Interviewer: The target is an ArsR family transcriptional regulator from Parvularculaceae.
Target sequence: MAPQTGRRREQMKKLDNANIKILSLMQENAAMTADEMAEEVGLSASAIQKRLRHLRADGVIERETAILSAEALGGVSLFLVNVQLVRTKHDTIGAFRALMKETDEVLQCFHITGAFDFCLLVAARDTHGYEHFSNRFFTEDNYVARFETSVVLKSVKYGFELPLEHLLSRR
Starting binder sequence: SDEFERRVEALAAEFESHLAAVPEGDEDKRQRVLAAYLFFVRQARRAASGGSDEQEDVIEEGRRFIRRIRRMLREN

Folding the sequences together gives this model.
Amino acid sequence: MAPQTGRRREQMKKLDNANIKILSLMQENAAMTADEMAEEVGLSASAIQKRLRHLRADGVIERETAILSAEALGGVSLFLVNVQLVRTKHDTIGAFRALMKETDEVLQCFHITGAFDFCLLVAARDTHGYEHFSNRFFTEDNYVARFETSVVLKSVKYGFELPLEHLLSRR
Amino acid sequence: SDEFERRVEALAAEFESHLAAVPEGDEDKRQRVLAAYLFFVRQARRAASGGSDEQEDVIEEGRRFIRRIRRMLREN
């Protein structure tokens, strides 16, 4: 059983500068063609395609989706929610995480340190929609002891682009 | 009410079908399906004596869970 697992992990940990640049370009414009990336990276288009295939297969590129403008759509409000669970069993944390993973309104769910157990980003149509959501999901039946809500007044910066050259460059 | 109960039973059967379809040993997916299912059942129970708007909200929420679960199971 599986020297391949060790090899895959080693390959995923070791990104060369070309892959870092490819990933950076993908984060800026996923519609960029292999020919366009080839010019920026200094490789052939076929080499770019091969690298992208591997990055997808290795799970470095987890998925590819469109980012939508909540402002252009209208009727989307955001809420930051800190959640503290009842202080008991390990299955309480697991059960809450599992529910959050499947809940459409929960855009982000982070297990955090400090006074709260989770920090969530929740979307709702408005504050009434959020109250309806929170009254049903943040309850003792779902192991919630308390929660604190902050209404997002403005998304000053909203995105998840990783600054790969800064974070992954050699020191 | 009888119509609501029939719709709840249909969705419950879908949840159970997807739960059975989770690959053996994939505890993460199993927990996610089960958590959504248990939450749906609780909401349906509370809505049983509620108005039609509340009942429709529960049904639509259950359908959203099912769509998300189907997507999750297709990805593997």
Every structure and every change in binding discussed here is computed; none has been measured. The starting binder is the first running best. Take a design with Gln31His, Ala35Phe and Arg64Tyr. Do these changes undermine what the running best already does well against the target?

Designer: On the binder's helix 2, Gln31 only grazes the target's Ala98, while Ala35 packs against Ala98 and Leu99. On helix 3, Arg64 forms salt bridges with the target's Asp104 and Glu105. The prediction is yes, they undermine it, and by a large margin, so the running best stays. The model finds no dependable placement for this design. Perhaps phenylalanine is too bulky for alanine's place, and tyrosine cannot replace arginine's charge; the trial doesn't separate them.

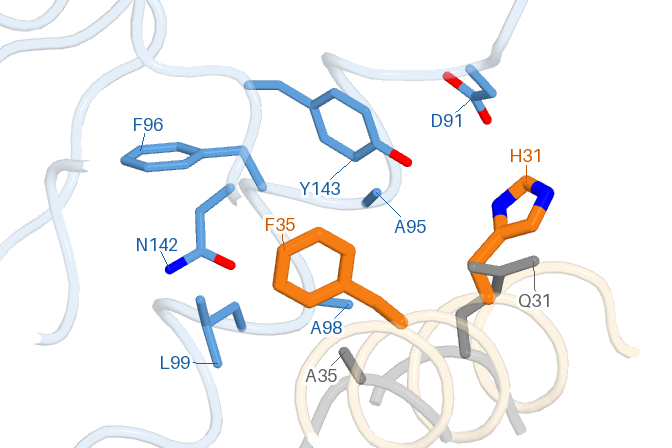
Close-up of Gln31His and Ala35Phe, old side chains gray and new ones orange, near the target's Ala95, Ala98, Leu99 and Asn142 in blue. Each close-up shows one of several predicted models, with close polar atoms joined by dashes; only those that persist from model to model count as bonds in the text.

Interviewer: Imagine a version that differs from the running best only by Arg32Glu, Ala35Val and Arg42Asn. How would its affinity compare?

Designer: All three sit on helix 2. Arg32 packs on the target's Ala98, Lys101 and Glu102 and forms a salt bridge with Glu102. Ala35 covers Ala98 and Leu99, and Arg42 packs on Asp141 and hydrogen-bonds to its backbone. Predicted affinity is far lower than the reference, which is kept. The binding pose becomes uncertain. A likely contributor is Glu32, which would put a negative charge near the target's Glu102.

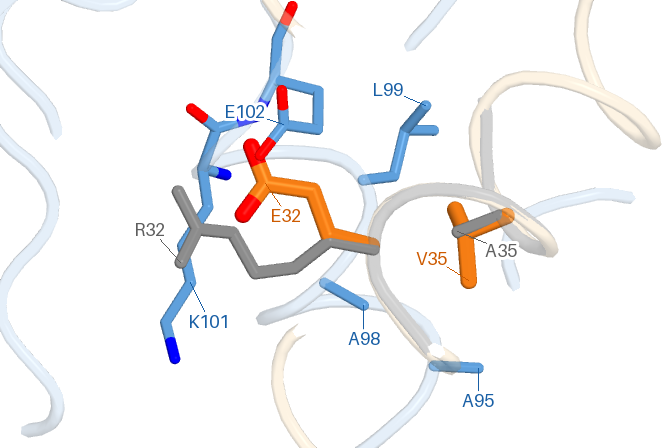
Close-up of Arg32Glu and Ala35Val, laid onto the earlier design's pose, near the target's Ala98, Leu99, Lys101 and Glu102.

Interviewer: Do Arg32Gly and Arg46Glu weaken binding?

Designer: Arg32 has the contacts just described. Arg46, further along helix 2, forms a salt bridge with the target's Asp141. Yes, binding is predicted to weaken, and this design is set aside. Gly32 makes only slight contact with Ala98 and Glu102, and Glu46 sits near Asp141 with the same charge. Arg42 now bridges to Asp141, but Asp28 loses its salt bridge with Lys101. Losing two positive charges beside target acids probably costs more than Arg42 recovers.

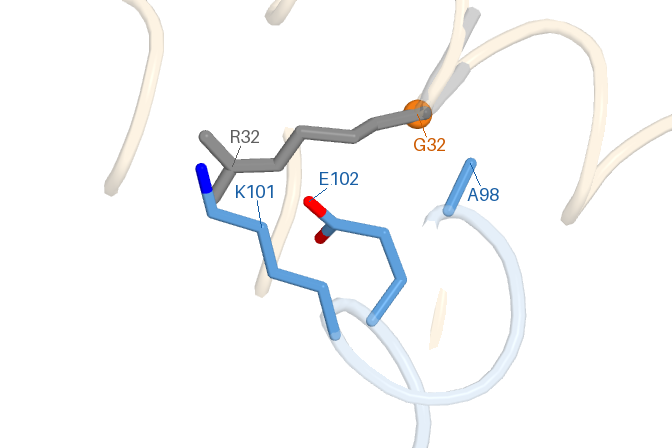
Close-up of Arg32Gly near the target's Ala98, Lys101 and Glu102.

Interviewer: Next, Arg46Lys with Arg68Asn. Do they undermine the running best's strengths?

Designer: Arg46 holds that salt bridge with Asp141. Arg68, on helix 3, hydrogen-bonds to the backbone of the target's Lys101, packs on Glu102 and forms a salt bridge with Asp104. No, the pair is predicted to build on them, and this design becomes the running best. Lys46 keeps the bridge to Asp141. Asn68 hydrogen-bonds to the backbone of Glu102 and to Asp104, while neighboring Arg67 gains a salt bridge with Asp104. Plausibly, a small polar side chain suits position 68, with Arg67 supplying the charge.

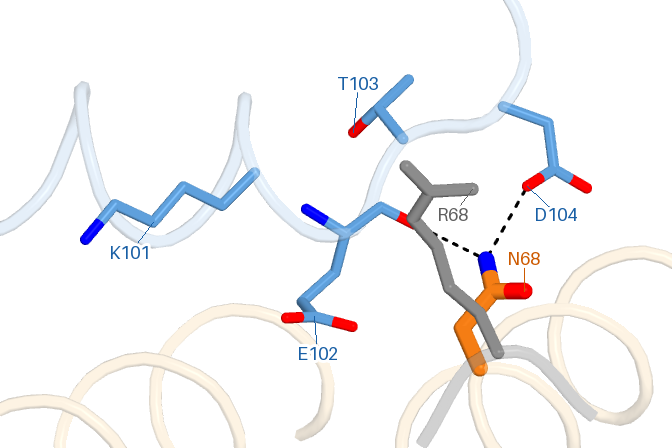
Close-up of Arg68Asn near the target's Lys101, Glu102, Thr103 and Asp104.

Interviewer: Now a version differing from the running best only by Asp28Glu and Met72Lys. How does its affinity compare?

Designer: Asp28, on helix 2, pairs with the target's Lys101; Met72, on helix 3, lightly touches Glu102. Predicted affinity is lower than the reference, so the running best stands. Yet Glu28 keeps its salt bridge, and Lys72 gains one with Glu102 plus a hydrogen bond to the backbone of Lys101. Arg67 loses its bridge to Asp104, which may matter, but the contacts as a whole don't explain the drop.

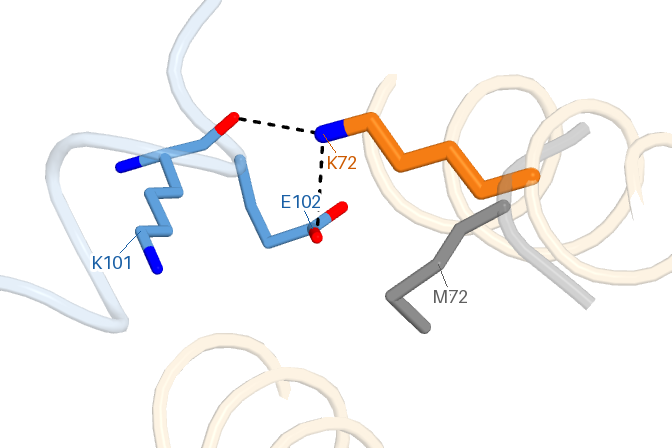
Close-up of Met72Lys near the target's Lys101 and Glu102.

Interviewer: Do Ala35Gly and Arg42Tyr weaken binding?

Designer: Ala35 packs on Ala98 and Leu99, and Arg42 hydrogen-bonds to the backbone of Asp141. Yes, the predicted loss is large, and the design is dropped. Gly35 scarcely reaches Leu99. Tyr42 packs on Asp141 and hydrogen-bonds to it, but Lys46 loses its salt bridge there. The likely problem is less nonpolar contact at 35 together with less positive charge facing Asp141.

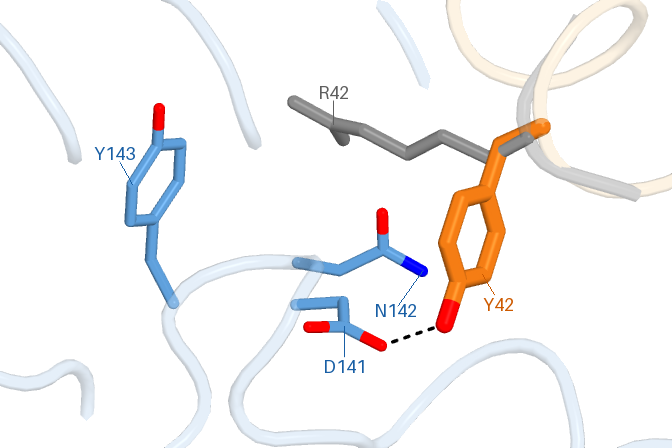
Close-up of Arg42Tyr near the target's Asp141, Asn142 and Tyr143.

Interviewer: What about Arg32Gly, Ala36Phe and Asn68Leu? Do they undermine the running best?

Designer: Arg32 bridges to Glu102 and packs around it, though it also lies near the like-charged Lys101. Ala36, also on helix 2, just meets Leu99 and Glu102. Asn68 has its hydrogen bonds to the backbone of Glu102 and to Asp104. Yes, the changes are predicted to undermine it severely, and the running best remains. The model loses a trustworthy pose. Gly32 and Leu68 cannot make the polar side-chain contacts they replace, which may be part of the reason.

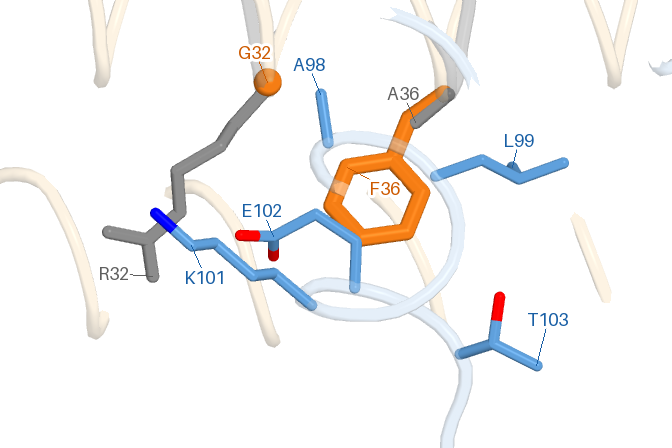
Close-up of Arg32Gly and Ala36Phe, laid onto the earlier design's pose, near the target's Ala98, Leu99, Lys101 and Glu102.

Interviewer: Imagine only Lys46Ile and Ile69Asp are changed. Where does affinity go?

Designer: Lys46 bridges to Asp141, and Ile69, on helix 3, brushes Glu102. Affinity is predicted to be much lower than the reference, which stays in place. No clear binding arrangement emerges. Isoleucine has no charge to offer Asp141, and Asp69 would bring a negative charge toward Glu102; either could contribute.

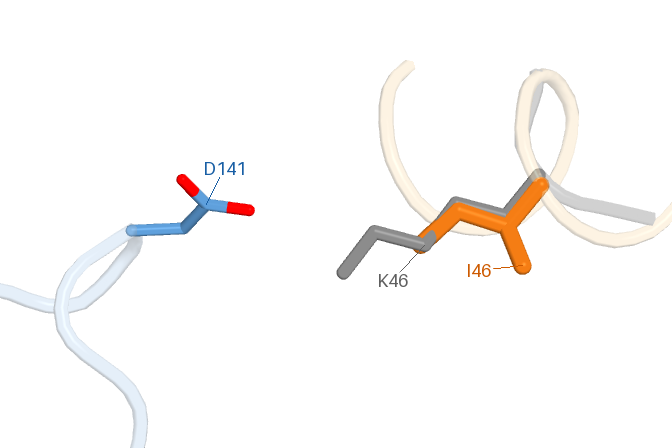
Close-up of Lys46Ile, laid onto the earlier design's pose, near the target's Asp141.

Interviewer: Do Glu9Ala, Ala12Val and Asp57Glu weaken binding?

Designer: Glu9 and Ala12 lie on helix 1, without steady target contact. Asp57, on helix 3, lightly meets the target's His132. No, binding is predicted to strengthen, and this design is the new running best. Glu57 packs on His132, hydrogen-bonds to it and forms a salt bridge with Arg136, although Arg42 loses its hydrogen bond to the backbone of Asp141. The longer acid probably reaches Arg136 better, but the helix 1 changes could also contribute.

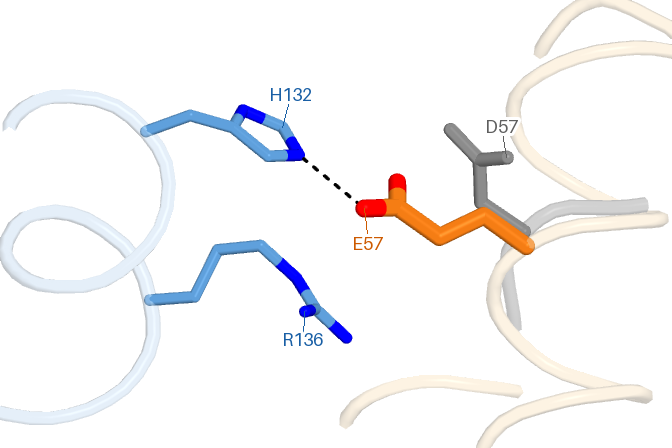
Close-up of Asp57Glu near the target's His132 and Arg136.

Interviewer: Do Val41Leu and Gly50Ala undermine the running best?

Designer: Val41 is on helix 2 and Gly50 in a loop, neither in steady contact with the target. No, the design is predicted to keep pace, with binding about the same, and the running best is retained. Leu41 and Ala50 make no steady contact either, which fits the small effect.

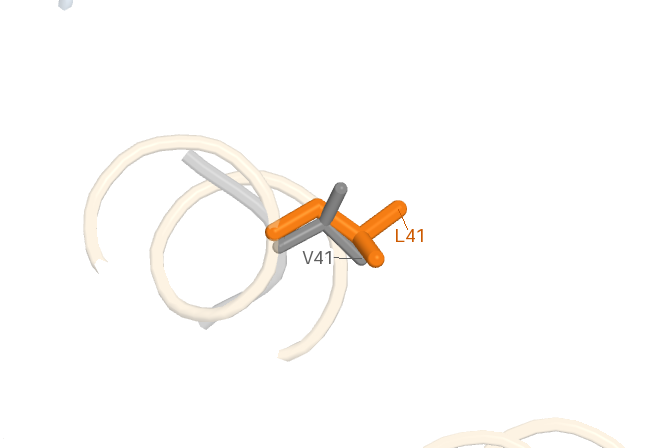
Close-up of Val41Leu, with no target residue close enough to be drawn.

Interviewer: And a version with only Phe39Ala and Gln43Asn changed: how would its affinity compare?

Designer: Both are on helix 2. Phe39 packs on the target's Leu99, Arg136, Phe137 and Asn142, and Gln43 hydrogen-bonds to Arg136. Predicted affinity is far lower, so the running best holds. The model can't place this binder with confidence. Alanine gives up most of phenylalanine's surface, a probable factor, though Asn43 is not tested alone.

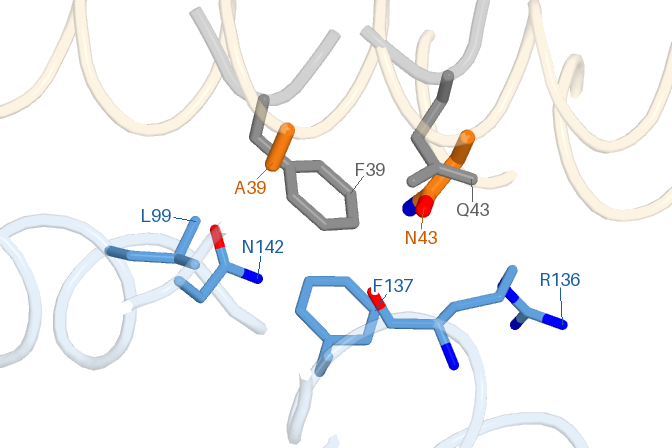
Close-up of Phe39Ala and Gln43Asn near the target's Leu99, Arg136, Phe137 and Asn142.

Interviewer: Do Arg32Val and Asn68Asp weaken binding?

Designer: Arg32 still bridges to Glu102, and Asn68 still hydrogen-bonds to that residue's backbone and to Asp104. Yes, a large weakening is predicted, and the design goes no further. Its pose is unresolved. Valine removes a positive charge near Glu102 while Asp68 adds a negative one near Asp104, a likely electrostatic penalty.

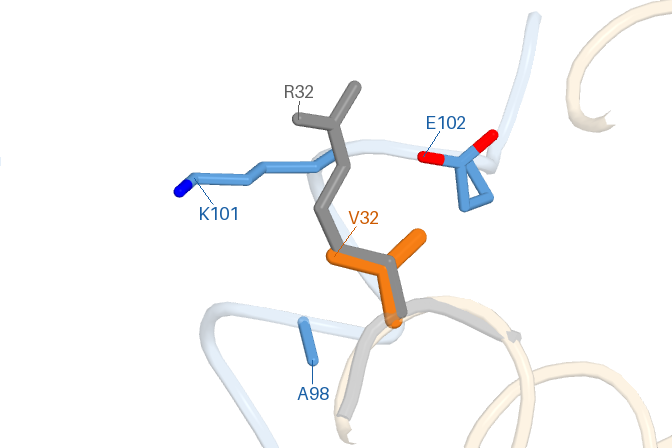
Close-up of Arg32Val, laid onto the earlier design's pose, near the target's Ala98, Lys101 and Glu102.

Interviewer: Asp28Glu returns, this time with Leu38Asn. Do they undermine the running best?

Designer: Asp28 pairs with Lys101; Leu38, also on helix 2, has no steady target contact. No, the prediction is that they build on it, and this design takes over as the running best. Glu28 keeps the salt bridge, Asn38 still touches nothing steadily, and Ala36 now packs on Glu102. Those contacts explain little of the gain, and neither change can be credited alone.

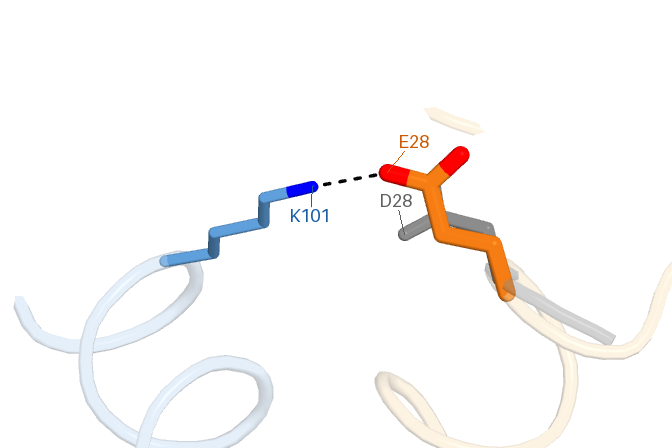
Close-up of Asp28Glu near the target's Lys101.

Interviewer: Change only Gln43Glu and Asn68Lys. How does affinity compare?

Designer: Gln43 hydrogen-bonds to Arg136, and Asn68 holds its two hydrogen bonds. Affinity is predicted to be lower than the reference, which is kept. Glu43 packs on Arg136 and forms a salt bridge with it; Lys68 packs on Glu102 and bridges to Asp104. But Lys46 loses Asp141, and Glu61 and Phe65 stop packing on Phe137. The new charge pairs seem not to repay those losses.

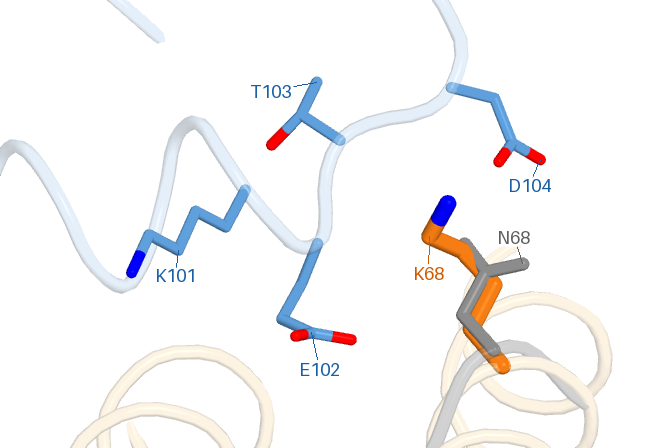
Close-up of Asn68Lys near the target's Lys101, Glu102, Thr103 and Asp104.

Interviewer: Do Phe39Gln, Glu57Ile and Glu61Ala weaken binding?

Designer: Phe39 packs across Leu99, Arg136, Phe137 and Asn142. Glu57 contacts His132 and Arg136. Glu61, on helix 3, bridges to Arg136 and packs on Phe137, despite lying near the like-charged Glu105. Yes, weaker binding is predicted, and the running best stays. Gln39 still packs on Leu99 and Phe137 and adds hydrogen bonds to Asn142 and the backbone of Arg136. Ile57 only packs on Arg136, and Ala61 barely meets it. Removing both acids that pair with Arg136 is the likeliest cost.

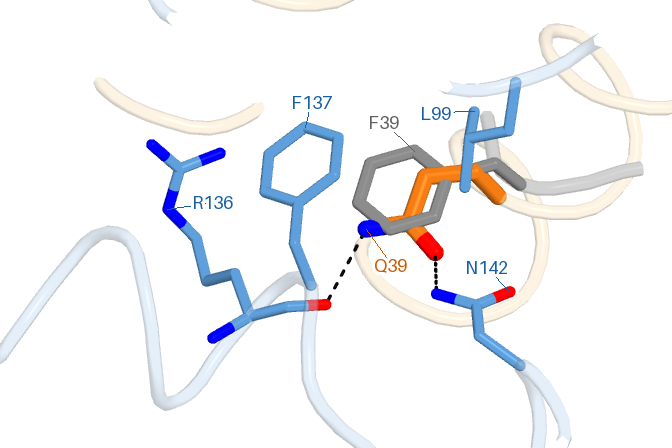
Close-up of Phe39Gln near the target's Leu99, Arg136, Phe137 and Asn142.

Interviewer: Now Phe39His with Glu61Leu. Do they undermine the running best?

Designer: The old residues have the contacts just given. No, this design is predicted to keep pace, roughly unchanged, so it doesn't replace the running best. His39 packs on Leu99 and Phe137 and hydrogen-bonds to Asn142. Leu61 still packs on Phe137 but loses the bridge to Arg136. Retained aromatic and nonpolar contact may offset that loss.

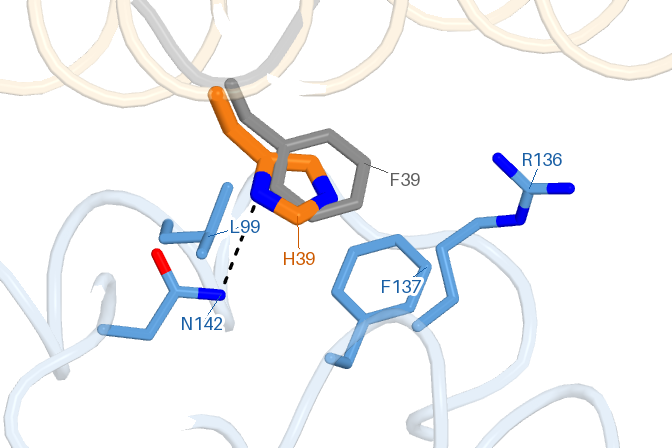
Close-up of Phe39His near the target's Leu99, Arg136, Phe137 and Asn142.

Interviewer: Imagine only Gln31Ala, Asn38Leu and Asn68Arg are changed. How would affinity compare?

Designer: Gln31 skims Gly94 and Ala98, Asn38 has no steady contact, and Asn68 makes its usual hydrogen bonds. Predicted affinity is far lower, and the running best stays. Ala31 still grazes Ala98, Leu38 touches nothing steadily, and Arg68 packs on Glu102 and bridges to Asp104. Phe65 loses its packing on Phe137, perhaps part of the cost, but the contacts don't account for so large a drop.

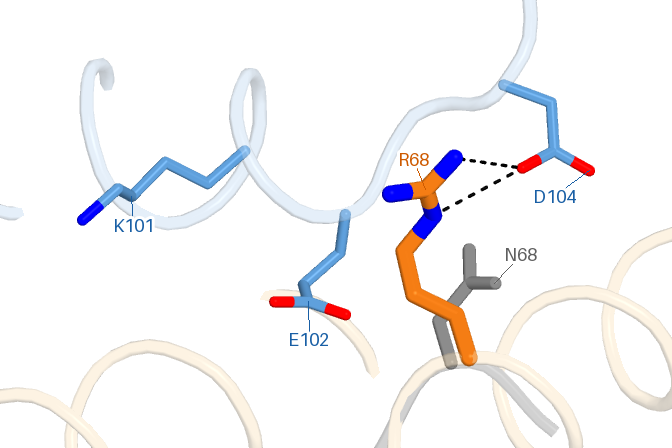
Close-up of Asn68Arg near the target's Lys101, Glu102 and Asp104.

Interviewer: Which design finishes as the overall best?

Designer: The one carrying Glu9Ala, Ala12Val, Asp28Glu, Leu38Asn, Arg46Lys, Asp57Glu and Arg68Asn. It is predicted to bind far better than the starting binder.
Final binder sequence: SDEFERRVAALVAEFESHLAAVPEGDEEKRQRVLAAYNFFVRQARKAASGGSDEQEEVIEEGRRFIRNIRRMLREN

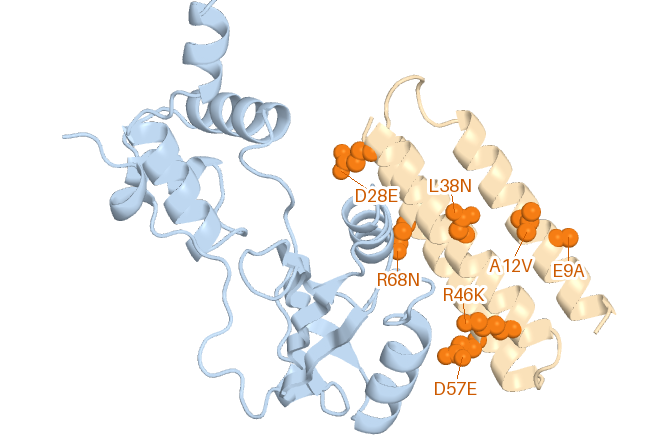
The whole final complex, target pale blue and binder pale orange, with the side chains that differ from the start shown as orange spheres.

Interviewer: What does this target want from a binder?

Designer: The predictions favor a nonpolar center ringed by matched charges. At the center, Phe39 and Phe65 pack on the target's Leu99 and Phe137. Position 39 seems to want an aromatic: histidine keeps pace, while alanine and glutamine appear only in weaker designs. Position 35 favors alanine, since glycine, valine and phenylalanine all come with large losses, though always alongside other changes.

Around that center, positive side chains suit the target's acids: Arg32 at Glu102, Arg64 at Asp104 and Glu105, and arginine or lysine at 46 for Asp141. An acid at 28 pairs with Lys101, and glutamate at 57 with Arg136. Glu61 also pairs with Arg136, but leucine there is tolerated alongside His39. Position 68 favors asparagine; leucine, aspartate, lysine and arginine all feature in weaker designs, so extra charge there is no sure gain.

The things to avoid are losing positive charge at 32 or 46, placing acids beside the target's acids, and trading away packing on Phe137 for a new salt bridge. Most changes are tested together, so these remain preferences, not proofs.